# Antibody edits against a putative quinol monooxygenase

Target, a putative quinol monooxygenase from Marinifilaceae: MKDQKISIVARILVREGEADTVKAELLKLADLSKSDKGCINYDLHQDKENSNLFFVYENWKNPDALQKHVESTHFTEYMKATELATEEFVVNKMIHIA

Starting antibody Fv, with VH and VL each numbered sequentially: VH: QVQLQQSGAELVKPGASVKLSCKASGYTYTFLTMYWVKQRPGQGLEWIGEILFSSGYTNFNEKFKSKATLTVDKSSSTAYMQLSSLTSEDSAVYYCTRSYNGVYWGQGTLVTVSA VL: DIQMTQSPASLSVSVGETVTITCRASENINSVFAWYQQKQGKSPQLLVYAVSKLVDGVPSRFSGSGSGTQYSLKINSLQSEDFGSYYCQHYKGQLLTFGGGTKLEIK

Predicted starting complex, target first:
């Protein structure tokens, strides 16, 4: 049904003093997520000027692939390990236009 | 300002079911997880389970898996917990809570199971 | 299952005293650990997360420490508003478990 590729930019802002801890968890999440079925790419970035700010650029084969990713053990473990240290976790779902 | 508003106290008979609600307001999040916690009078805290608003995905403490059913209504930002086959052991205050972008607890809902 | 053994179950102390509450996990929980305070008749409130990180607004007289299987909450120079119940919690993996609690009462 919904076979459209989904592009994602996730913005993750962490509490002061939490950057190294959350970065370690994000590196684990990214490594495992690259092997999720339907994951096209999973690219973790840290802002050059704000070490507490991270972005993930992702592409998923279709909405079902993304849904299985967010229900995965590694995603839920990431959330549990970091949600108390996270100030913002905002996801933009995007359509590629150029 | 984030708030969790829980439904009012319940007085119910053994063997019945009850559905508790927790309305979240003052936020915009893609991934909101609502946790449910039980506290019997004079006792400690027990985690019941959790539900993700975006998908309805649930995760439970095994002790409560057959007792509690968790659902969400995304349009009203409301989480629900249904407790079935009530016994006196289910008499407790039930809290909803979330720890994302701050830590917030509902005010609690007292459930009293009495013949 | 990861069991949390919290001690003591209760303490009777005076304002100005220093208190340590301990929590032992049945296995290594990799510092995914928190402390909650619950005052009489109120909802629980998070005090400390990630073992030692104080929530904004929590006084510096509170401190958390520990690693592996052993964790502690220390309250220096108790104030009257500190009396109540304290709970440890792990959140490793997809599980959450609270310790049995410590009731801190005025002597």

All structures and binding outcomes here are computed predictions, with no affinity measurements behind them.

## VL CDR2 and the base of VH CDR3

What does VL Lys53→Pro do to the starting design, our first template?

Prediction: Binding is expected to weaken. Lys53, in CDR2, rests against target Glu18, while the mutant cannot be placed reliably on the target. Proline removes a positive charge and constrains the backbone, and either could matter.

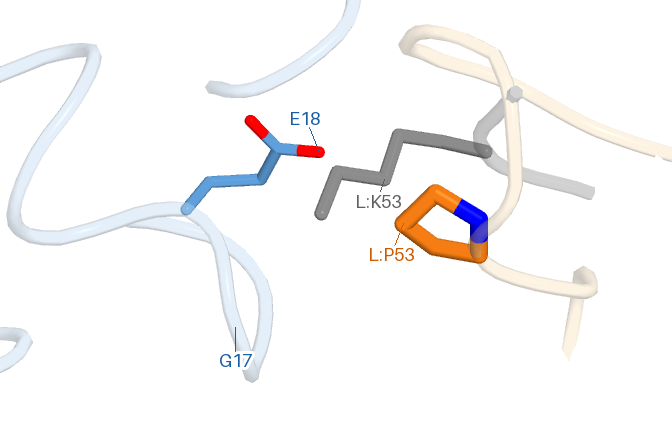
VL Lys53→Pro beside target Gly17 and Glu18, with the old side chain gray, the new one orange and target residues blue. Throughout, dashed lines are the polar contacts of just the one model drawn; the text goes by what most predictions agree on, which may be fewer bonds.

How does VH Ser99→Gly, in CDR3, compare?

Prediction: It outperforms the template in silico and replaces it. Ser99 lies against target Leu84, whereas glycine only grazes Glu83 and the antibody shifts. VH Tyr29 now hydrogen-bonds to the backbone of target Glu83 and Thr86, although VH Tyr35 loses its bond to Glu83 and VH Glu50 its salt bridge to Lys80. Removing the side chain may give the loop room to settle differently.

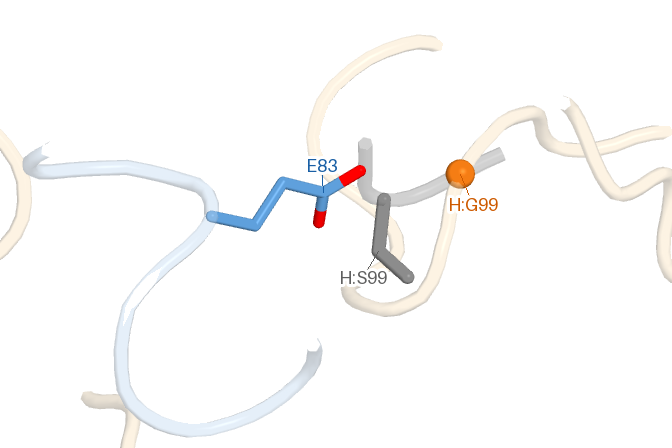
VH Ser99→Gly near target Glu83, with the old binder laid onto the new pose.

## The aromatic side chains and their neighbours

What happens with VH Tyr29→Phe / VL Tyr49→Leu / VL Val55→Asn / VL Leu96→Ile?

Prediction: Modelled affinity falls sharply. In the template, VH Tyr29 sits against target Met79, Glu83, Thr86 and Phe89, VL Tyr49 and Val55 cover Leu84, and VL Leu96 brushes Lys80. The mutant has no dependable pose. Disturbing the cover over hydrophobic Leu84 could be costly, but no edit is tested alone.

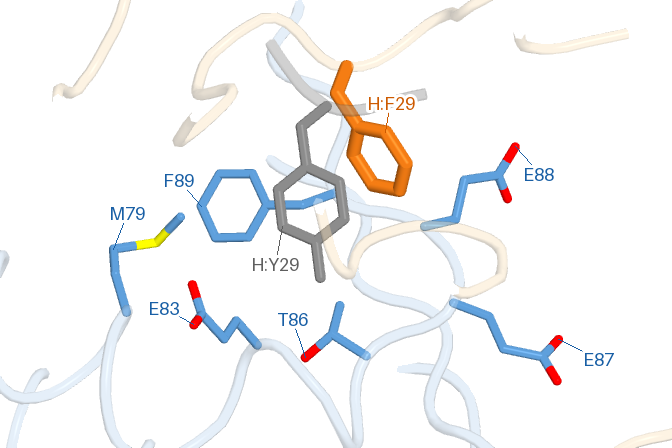
VH Tyr29→Phe among target Met79, Glu83, Thr86 and Phe89.

How does VH Leu52→Pro / VH Tyr57→Trp / VL Asn30→Gly fare?

Prediction: It underperforms in silico. Tyr57, in VH CDR2, leans on target Glu71, while Leu52 only skims Gln67 and Val70, and VL Asn30 skims Glu77. The mutant's placement is uncertain, so its contacts offer no explanation; proline and a larger ring might distort CDR2.

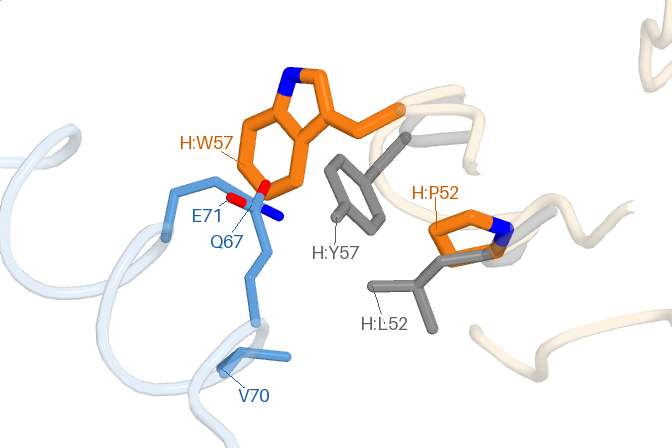
VH Tyr57→Trp / VH Leu52→Pro near target Gln67, Val70 and Glu71, with the mutant laid onto the template's pose.

What about VH Tyr57→Asp / VH Gly99→Glu?

Prediction: Predicted affinity is much lower, and no clear pose emerges. The template holds Tyr57 against target Glu71 and Gly99 close to Glu83. Each edit thus puts an acid beside an acid, making repulsion a plausible cause.

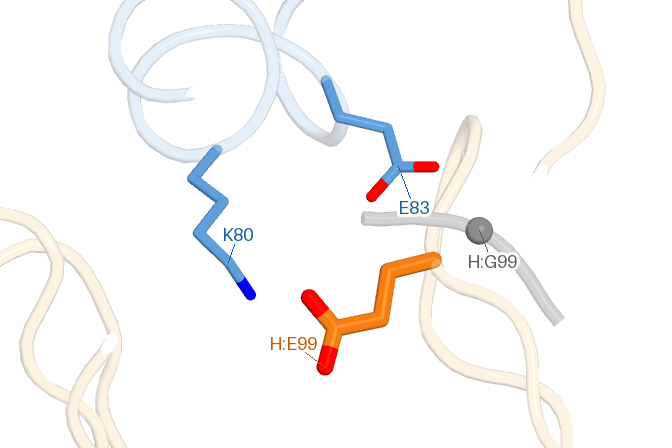
VH Gly99→Glu near target Lys80 and Glu83, with the mutant laid onto the template's pose.

What follows from VH Tyr57→Pro / VH Tyr100→Asn / VL Lys53→Tyr?

Prediction: The combination is predicted to diminish binding greatly. Tyr100, in VH CDR3, spreads over target Thr76, Met79 and Lys80, and its backbone bonds to Lys80 and Glu83. Tyr57 meets Glu71, while VL Lys53 now only grazes Thr21 and Ala81. The mutant's pose is unresolved, but losing both VH rings probably removes useful packing.

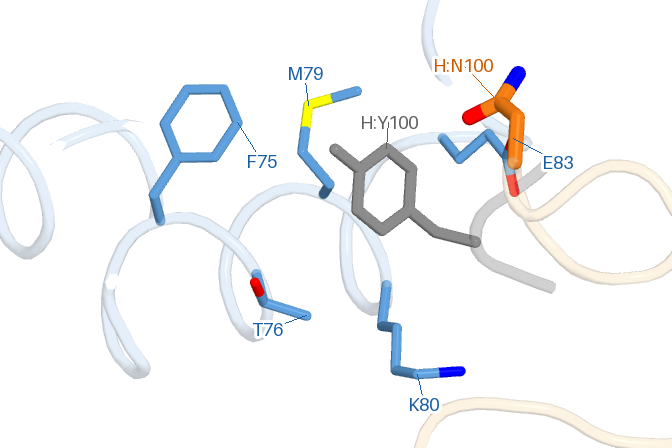
VH Tyr100→Asn near target Thr76, Met79, Lys80 and Glu83, with the mutant laid onto the template's pose.

How does VH Tyr35→Phe / VL Tyr49→Asn compare?

Prediction: Computed affinity drops, with no trustworthy pose. VH Tyr35 makes only glancing contact with target Lys80, whereas the framework residue VL Tyr49 lies on Leu84. Small, polar asparagine seems a poor partner for leucine, though the lost Tyr35 hydroxyl may also count.

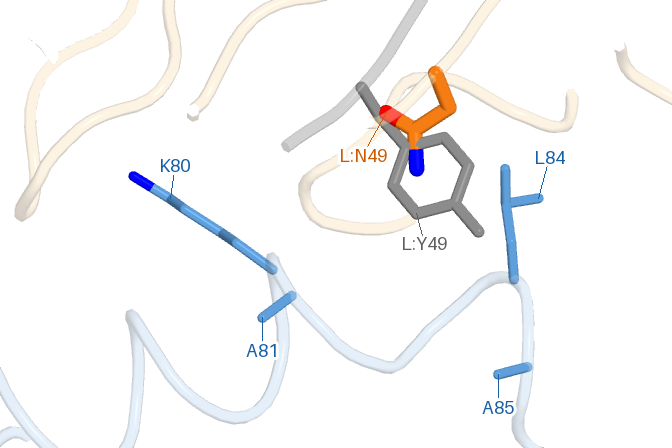
VL Tyr49→Asn near target Lys80, Ala81 and Leu84.

What is the effect of VH Tyr29→Asp / VH Thr30→Ala / VH Gly99→Leu?

Prediction: This mutant underperforms badly in silico and finds no settled position. In the template, Tyr29 reaches target Met79 and Phe89, while its CDR1 neighbour Thr30 hydrogen-bonds to the strand backbone at Phe89 and Val91. Aspartate brings charge to a partly hydrophobic patch, alanine lacks threonine's hydroxyl, and leucine may crowd Glu83. Any of these could contribute.

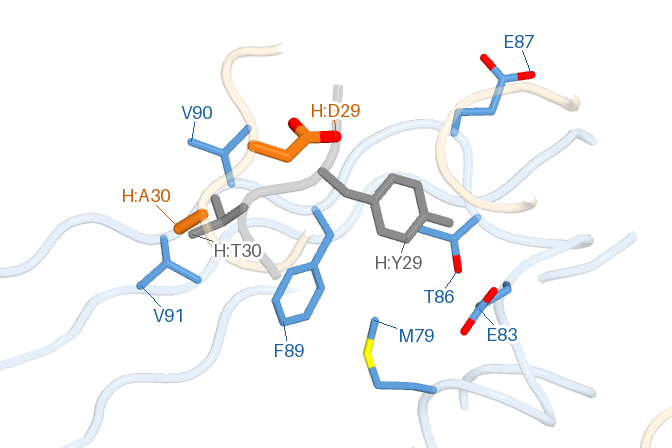
VH Tyr29→Asp / VH Thr30→Ala beside target Met79, Glu83, Phe89 and Val91.

## Around target Glu83 and Leu84

What does VH Thr30→Ser / VH Asn101→Arg / VL Tyr49→Pro do?

Prediction: It is predicted to diminish binding. The pose shifts, and Ser30 touches target Val90 without threonine's bonds to Phe89 and Val91. Arg101, in CDR3, turns asparagine's hydrogen bond with Glu83 into a salt bridge but stops packing against Lys80, while VL Pro49 still reaches Leu84. The new charge pair may not repay the looser hold on the strand.

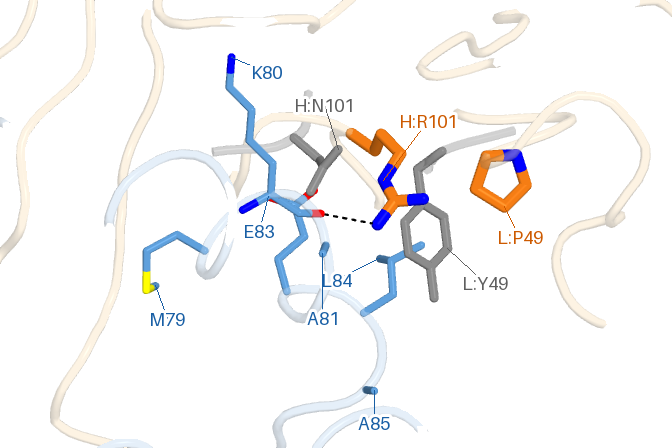
VH Asn101→Arg / VL Tyr49→Pro around target Lys80, Glu83 and Leu84.

And VH Asn101→Thr alone?

Prediction: Predicted affinity is lower. Threonine keeps the bonds involving backbone at target Lys80 and Glu83 and adds contact with Leu84, but gives up packing on Lys80 and the side-chain bond to Glu83. Elsewhere, VL Lys53 pairs with target Glu18, and VH Tyr29 stops packing on Thr86. These mixed changes leave the cause unclear.

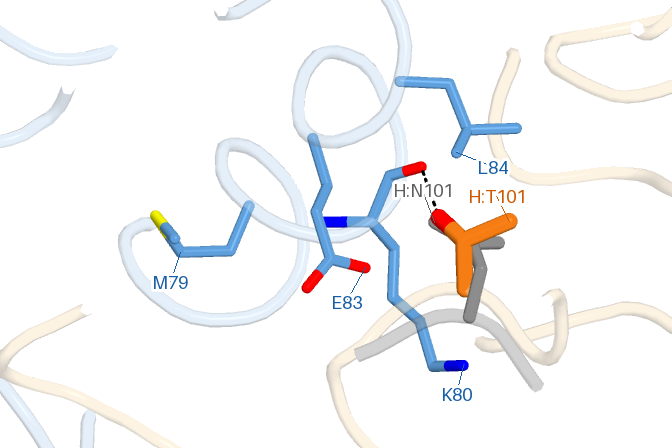
VH Asn101→Thr beside target Met79, Lys80, Glu83 and Leu84.

## The target strand and the VL flank

How does VH Phe31→Tyr / VH Ser54→Glu fare?

Prediction: The pair is predicted to boost binding and becomes the template. Tyr31, in CDR1, keeps phenylalanine's contacts with target Val70, Phe75, Phe89 and Val91. Ser54, in CDR2, has no lasting partner, but glutamate forms a salt bridge with target Lys93. That bridge is a plausible contributor, although neither edit is isolated.

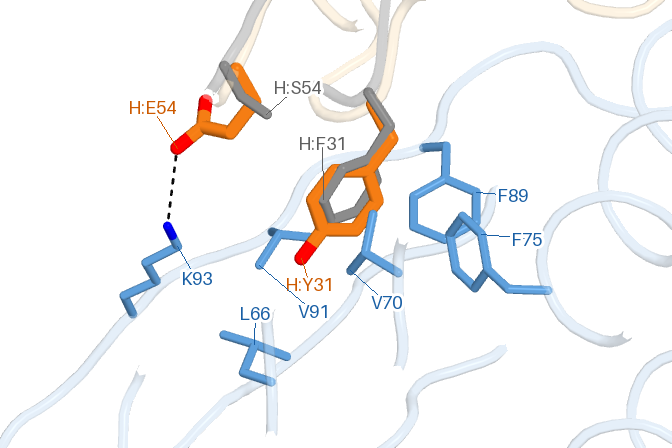
VH Phe31→Tyr / VH Ser54→Glu near target Val70, Phe75, Phe89, Val91 and Lys93.

What happens with VL Tyr49→Glu?

Prediction: The mutant underperforms in silico. Glutamate still touches target Leu84, but the antibody shifts and VH Asn101 loses its hydrogen bonds to Glu83. Since leucine, asparagine and proline here also appear in weaker mutants, the broad tyrosine ring may help seat the antibody.

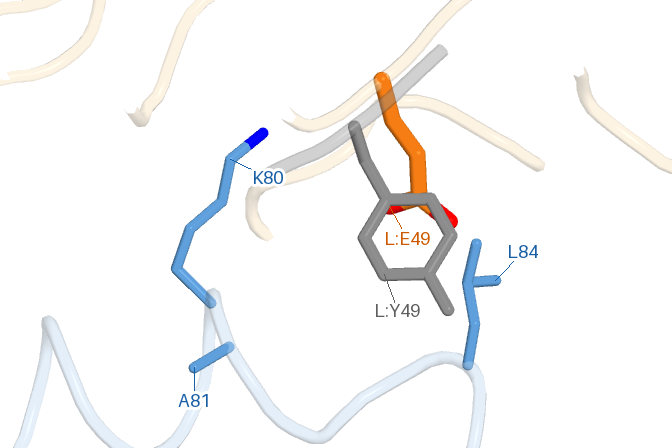
VL Tyr49→Glu beside target Lys80, Ala81 and Leu84.

What about VH Tyr27→Gly / VH Tyr31→Ile / VL Tyr91→His / VL Gln94→Thr?

Prediction: Modelled affinity declines. Ile31 only brushes target Phe75 and Phe89, where tyrosine fills the hydrophobic patch. In VL CDR3, His91 keeps Lys80 but loses Thr76 and Glu77, and Thr94 drops the bond to the Glu71 backbone. VH position 27 has no stable contact either way, while VH Tyr29 loses its hold on Met79 and its backbone partners. The smaller side chains seem to loosen the interface collectively.

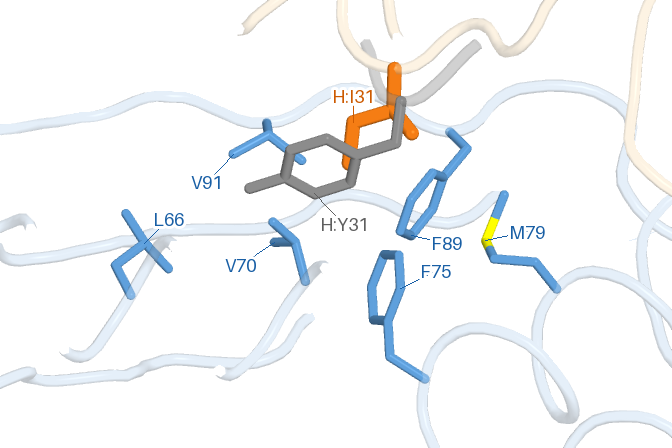
VH Tyr31→Ile facing target Val70, Phe75, Phe89 and Val91.

## Along the target helices and the rim

How does VH Tyr100→Trp / VL Val32→Phe / VL Gln94→His compare?

Prediction: Predicted affinity is higher, so all three edits are carried forward. Trp100 concentrates on target Lys80, giving up tyrosine's contacts with Thr76, Met79 and Glu83. Phe32, in VL CDR1, meets Glu77 where valine meets Lys80. His94 keeps the bond to the Glu71 backbone and adds one to Thr76. VH Asn101 lets go of Lys80, but the backbone of VL Tyr91 and Gly93 now bonds to it, suggesting that VL takes on more of the grip.

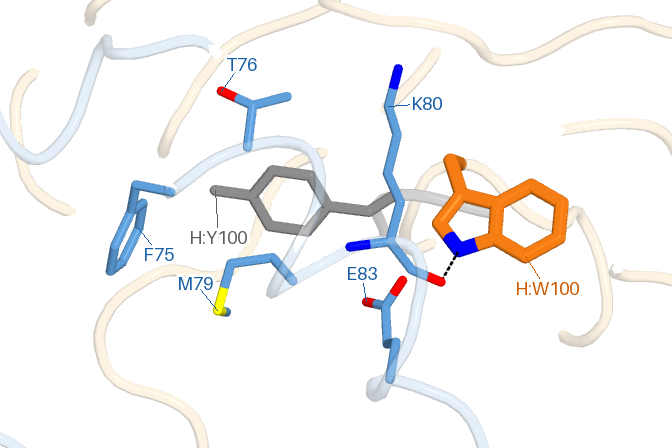
VH Tyr100→Trp near target Phe75, Thr76, Met79, Lys80 and Glu83.

What does VL Asp56→Glu, in CDR2, do?

Prediction: Predicted affinity is essentially unchanged, and the template keeps aspartate. Asp56 forms a salt bridge with target Arg15, whereas the longer glutamate finds no consistent partner. This bridge apparently contributes little.

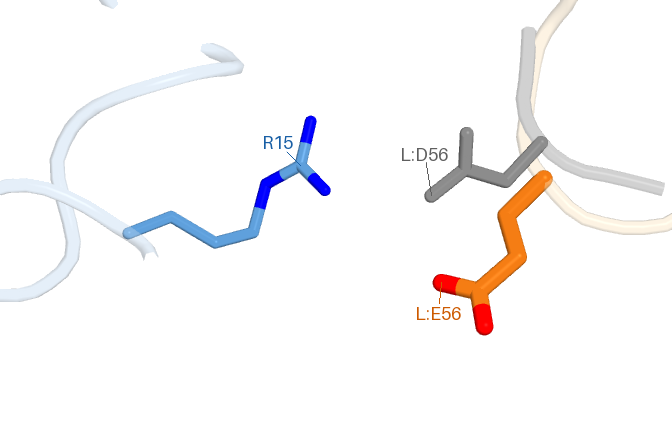
VL Asp56→Glu near target Arg15.

What follows from VH Tyr29→Phe / VH Ser55→Thr / VH Asn101→Val?

Prediction: The mutant outperforms in silico and is the new template. Phe29 keeps target Met79, Thr86 and Phe89 and adds Glu83, so the hydroxyl looks dispensable here, despite the earlier poor mutant containing this edit. Thr55, in CDR2, touches Gln67 and hydrogen-bonds to Glu71, where serine has no steady contact. Val101 trades Leu84 for packing on Lys80 and bonds to Glu83 through its backbone instead of its side chain. VH Thr28 also gains a bond to the Glu87 backbone. The credit cannot be divided among the edits.

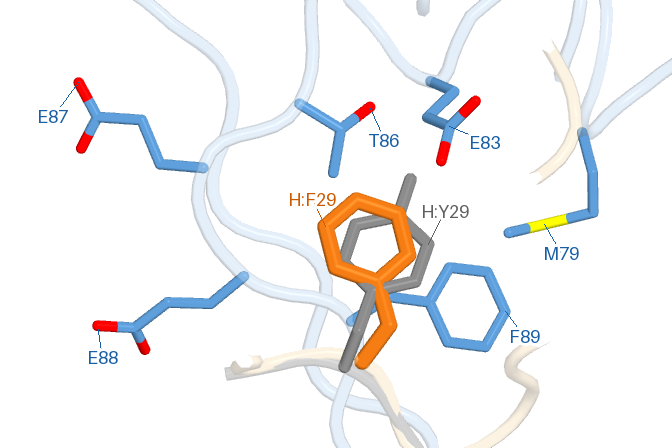
VH Tyr29→Phe against target Met79, Glu83, Thr86 and Phe89.

How does VH Met34→Phe / VH Tyr57→Phe / VH Val103→Ala / VL Ile29→Val fare?

Prediction: These edits are predicted to boost binding and are kept. Phe57 still rests on target Glu71 and Ala103, in CDR3, on Leu84. Neither VH position 34 nor VL position 29 holds a contact, before or after. VH Leu52 gains packing on Val70, while VH Trp100 loses Phe75. The contacts do not clearly explain the gain.

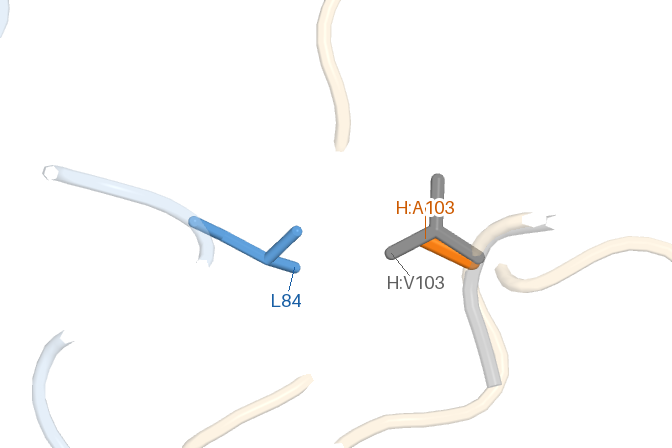
VH Val103→Ala beside target Leu84.

## What this target wants from a binder

That last mutant is the best design overall, with a confidently modelled interface and predicted affinity far above the start.

Final design: VH: QVQLQQSGAELVKPGASVKLSCKASGYTFTYLTFYWVKQRPGQGLEWIGEILFETGFTNFNEKFKSKATLTVDKSSSTAYMQLSSLTSEDSAVYYCTRGWVGAYWGQGTLVTVSA VL: DIQMTQSPASLSVSVGETVTITCRASENVNSFFAWYQQKQGKSPQLLVYAVSKLVDGVPSRFSGSGSGTQYSLKINSLQSEDFGSYYCQHYKGHLLTFGGGTKLEIK

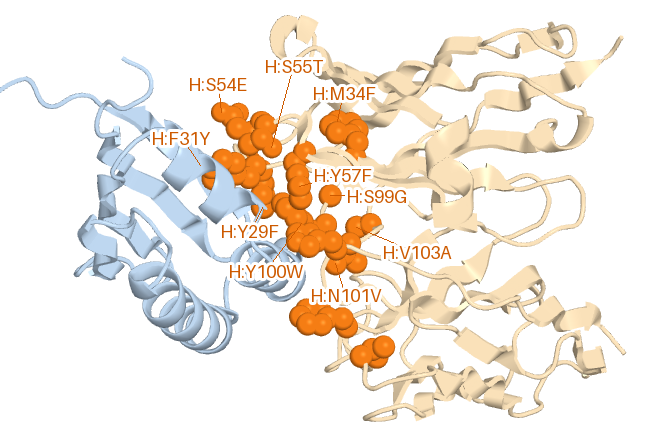
The whole final complex, with the target pale blue, the binder pale orange and side chains that differ from the start as orange spheres.

The predictions favor aromatic side chains at VH 29 and 31, covering target Val70, Phe75, Met79, Phe89 and Val91. Between them, VH Thr30 hydrogen-bonds to the target strand, helped by Thr28. In VH CDR2, the favored design pairs acidic Glu54 with target Lys93 and sets Thr55 and Phe57 against Glu71.

Along the target helix from Thr76 to Leu84, the predictions favor glycine at VH 99, a large ring at VH 100 and tyrosine at VL 49. Nonpolar VH Val101 packs on Lys80, and VH Arg98 pairs with Glu83. VL Phe32, Tyr91 and His94 complete the packing, with VL CDR3 adding backbone hydrogen bonds. Many of these residues are tested only in combination, and VH Thr28 and Arg98 are never varied, so their individual worth is uncertain.

The predictions argue against acids facing target Glu71 or Glu83, proline at the CDR2 positions tried, added bulk at VH 99, shrinking VH Thr30, and giving up the rings at VH 29, 31, 57 and 100 or VL 49.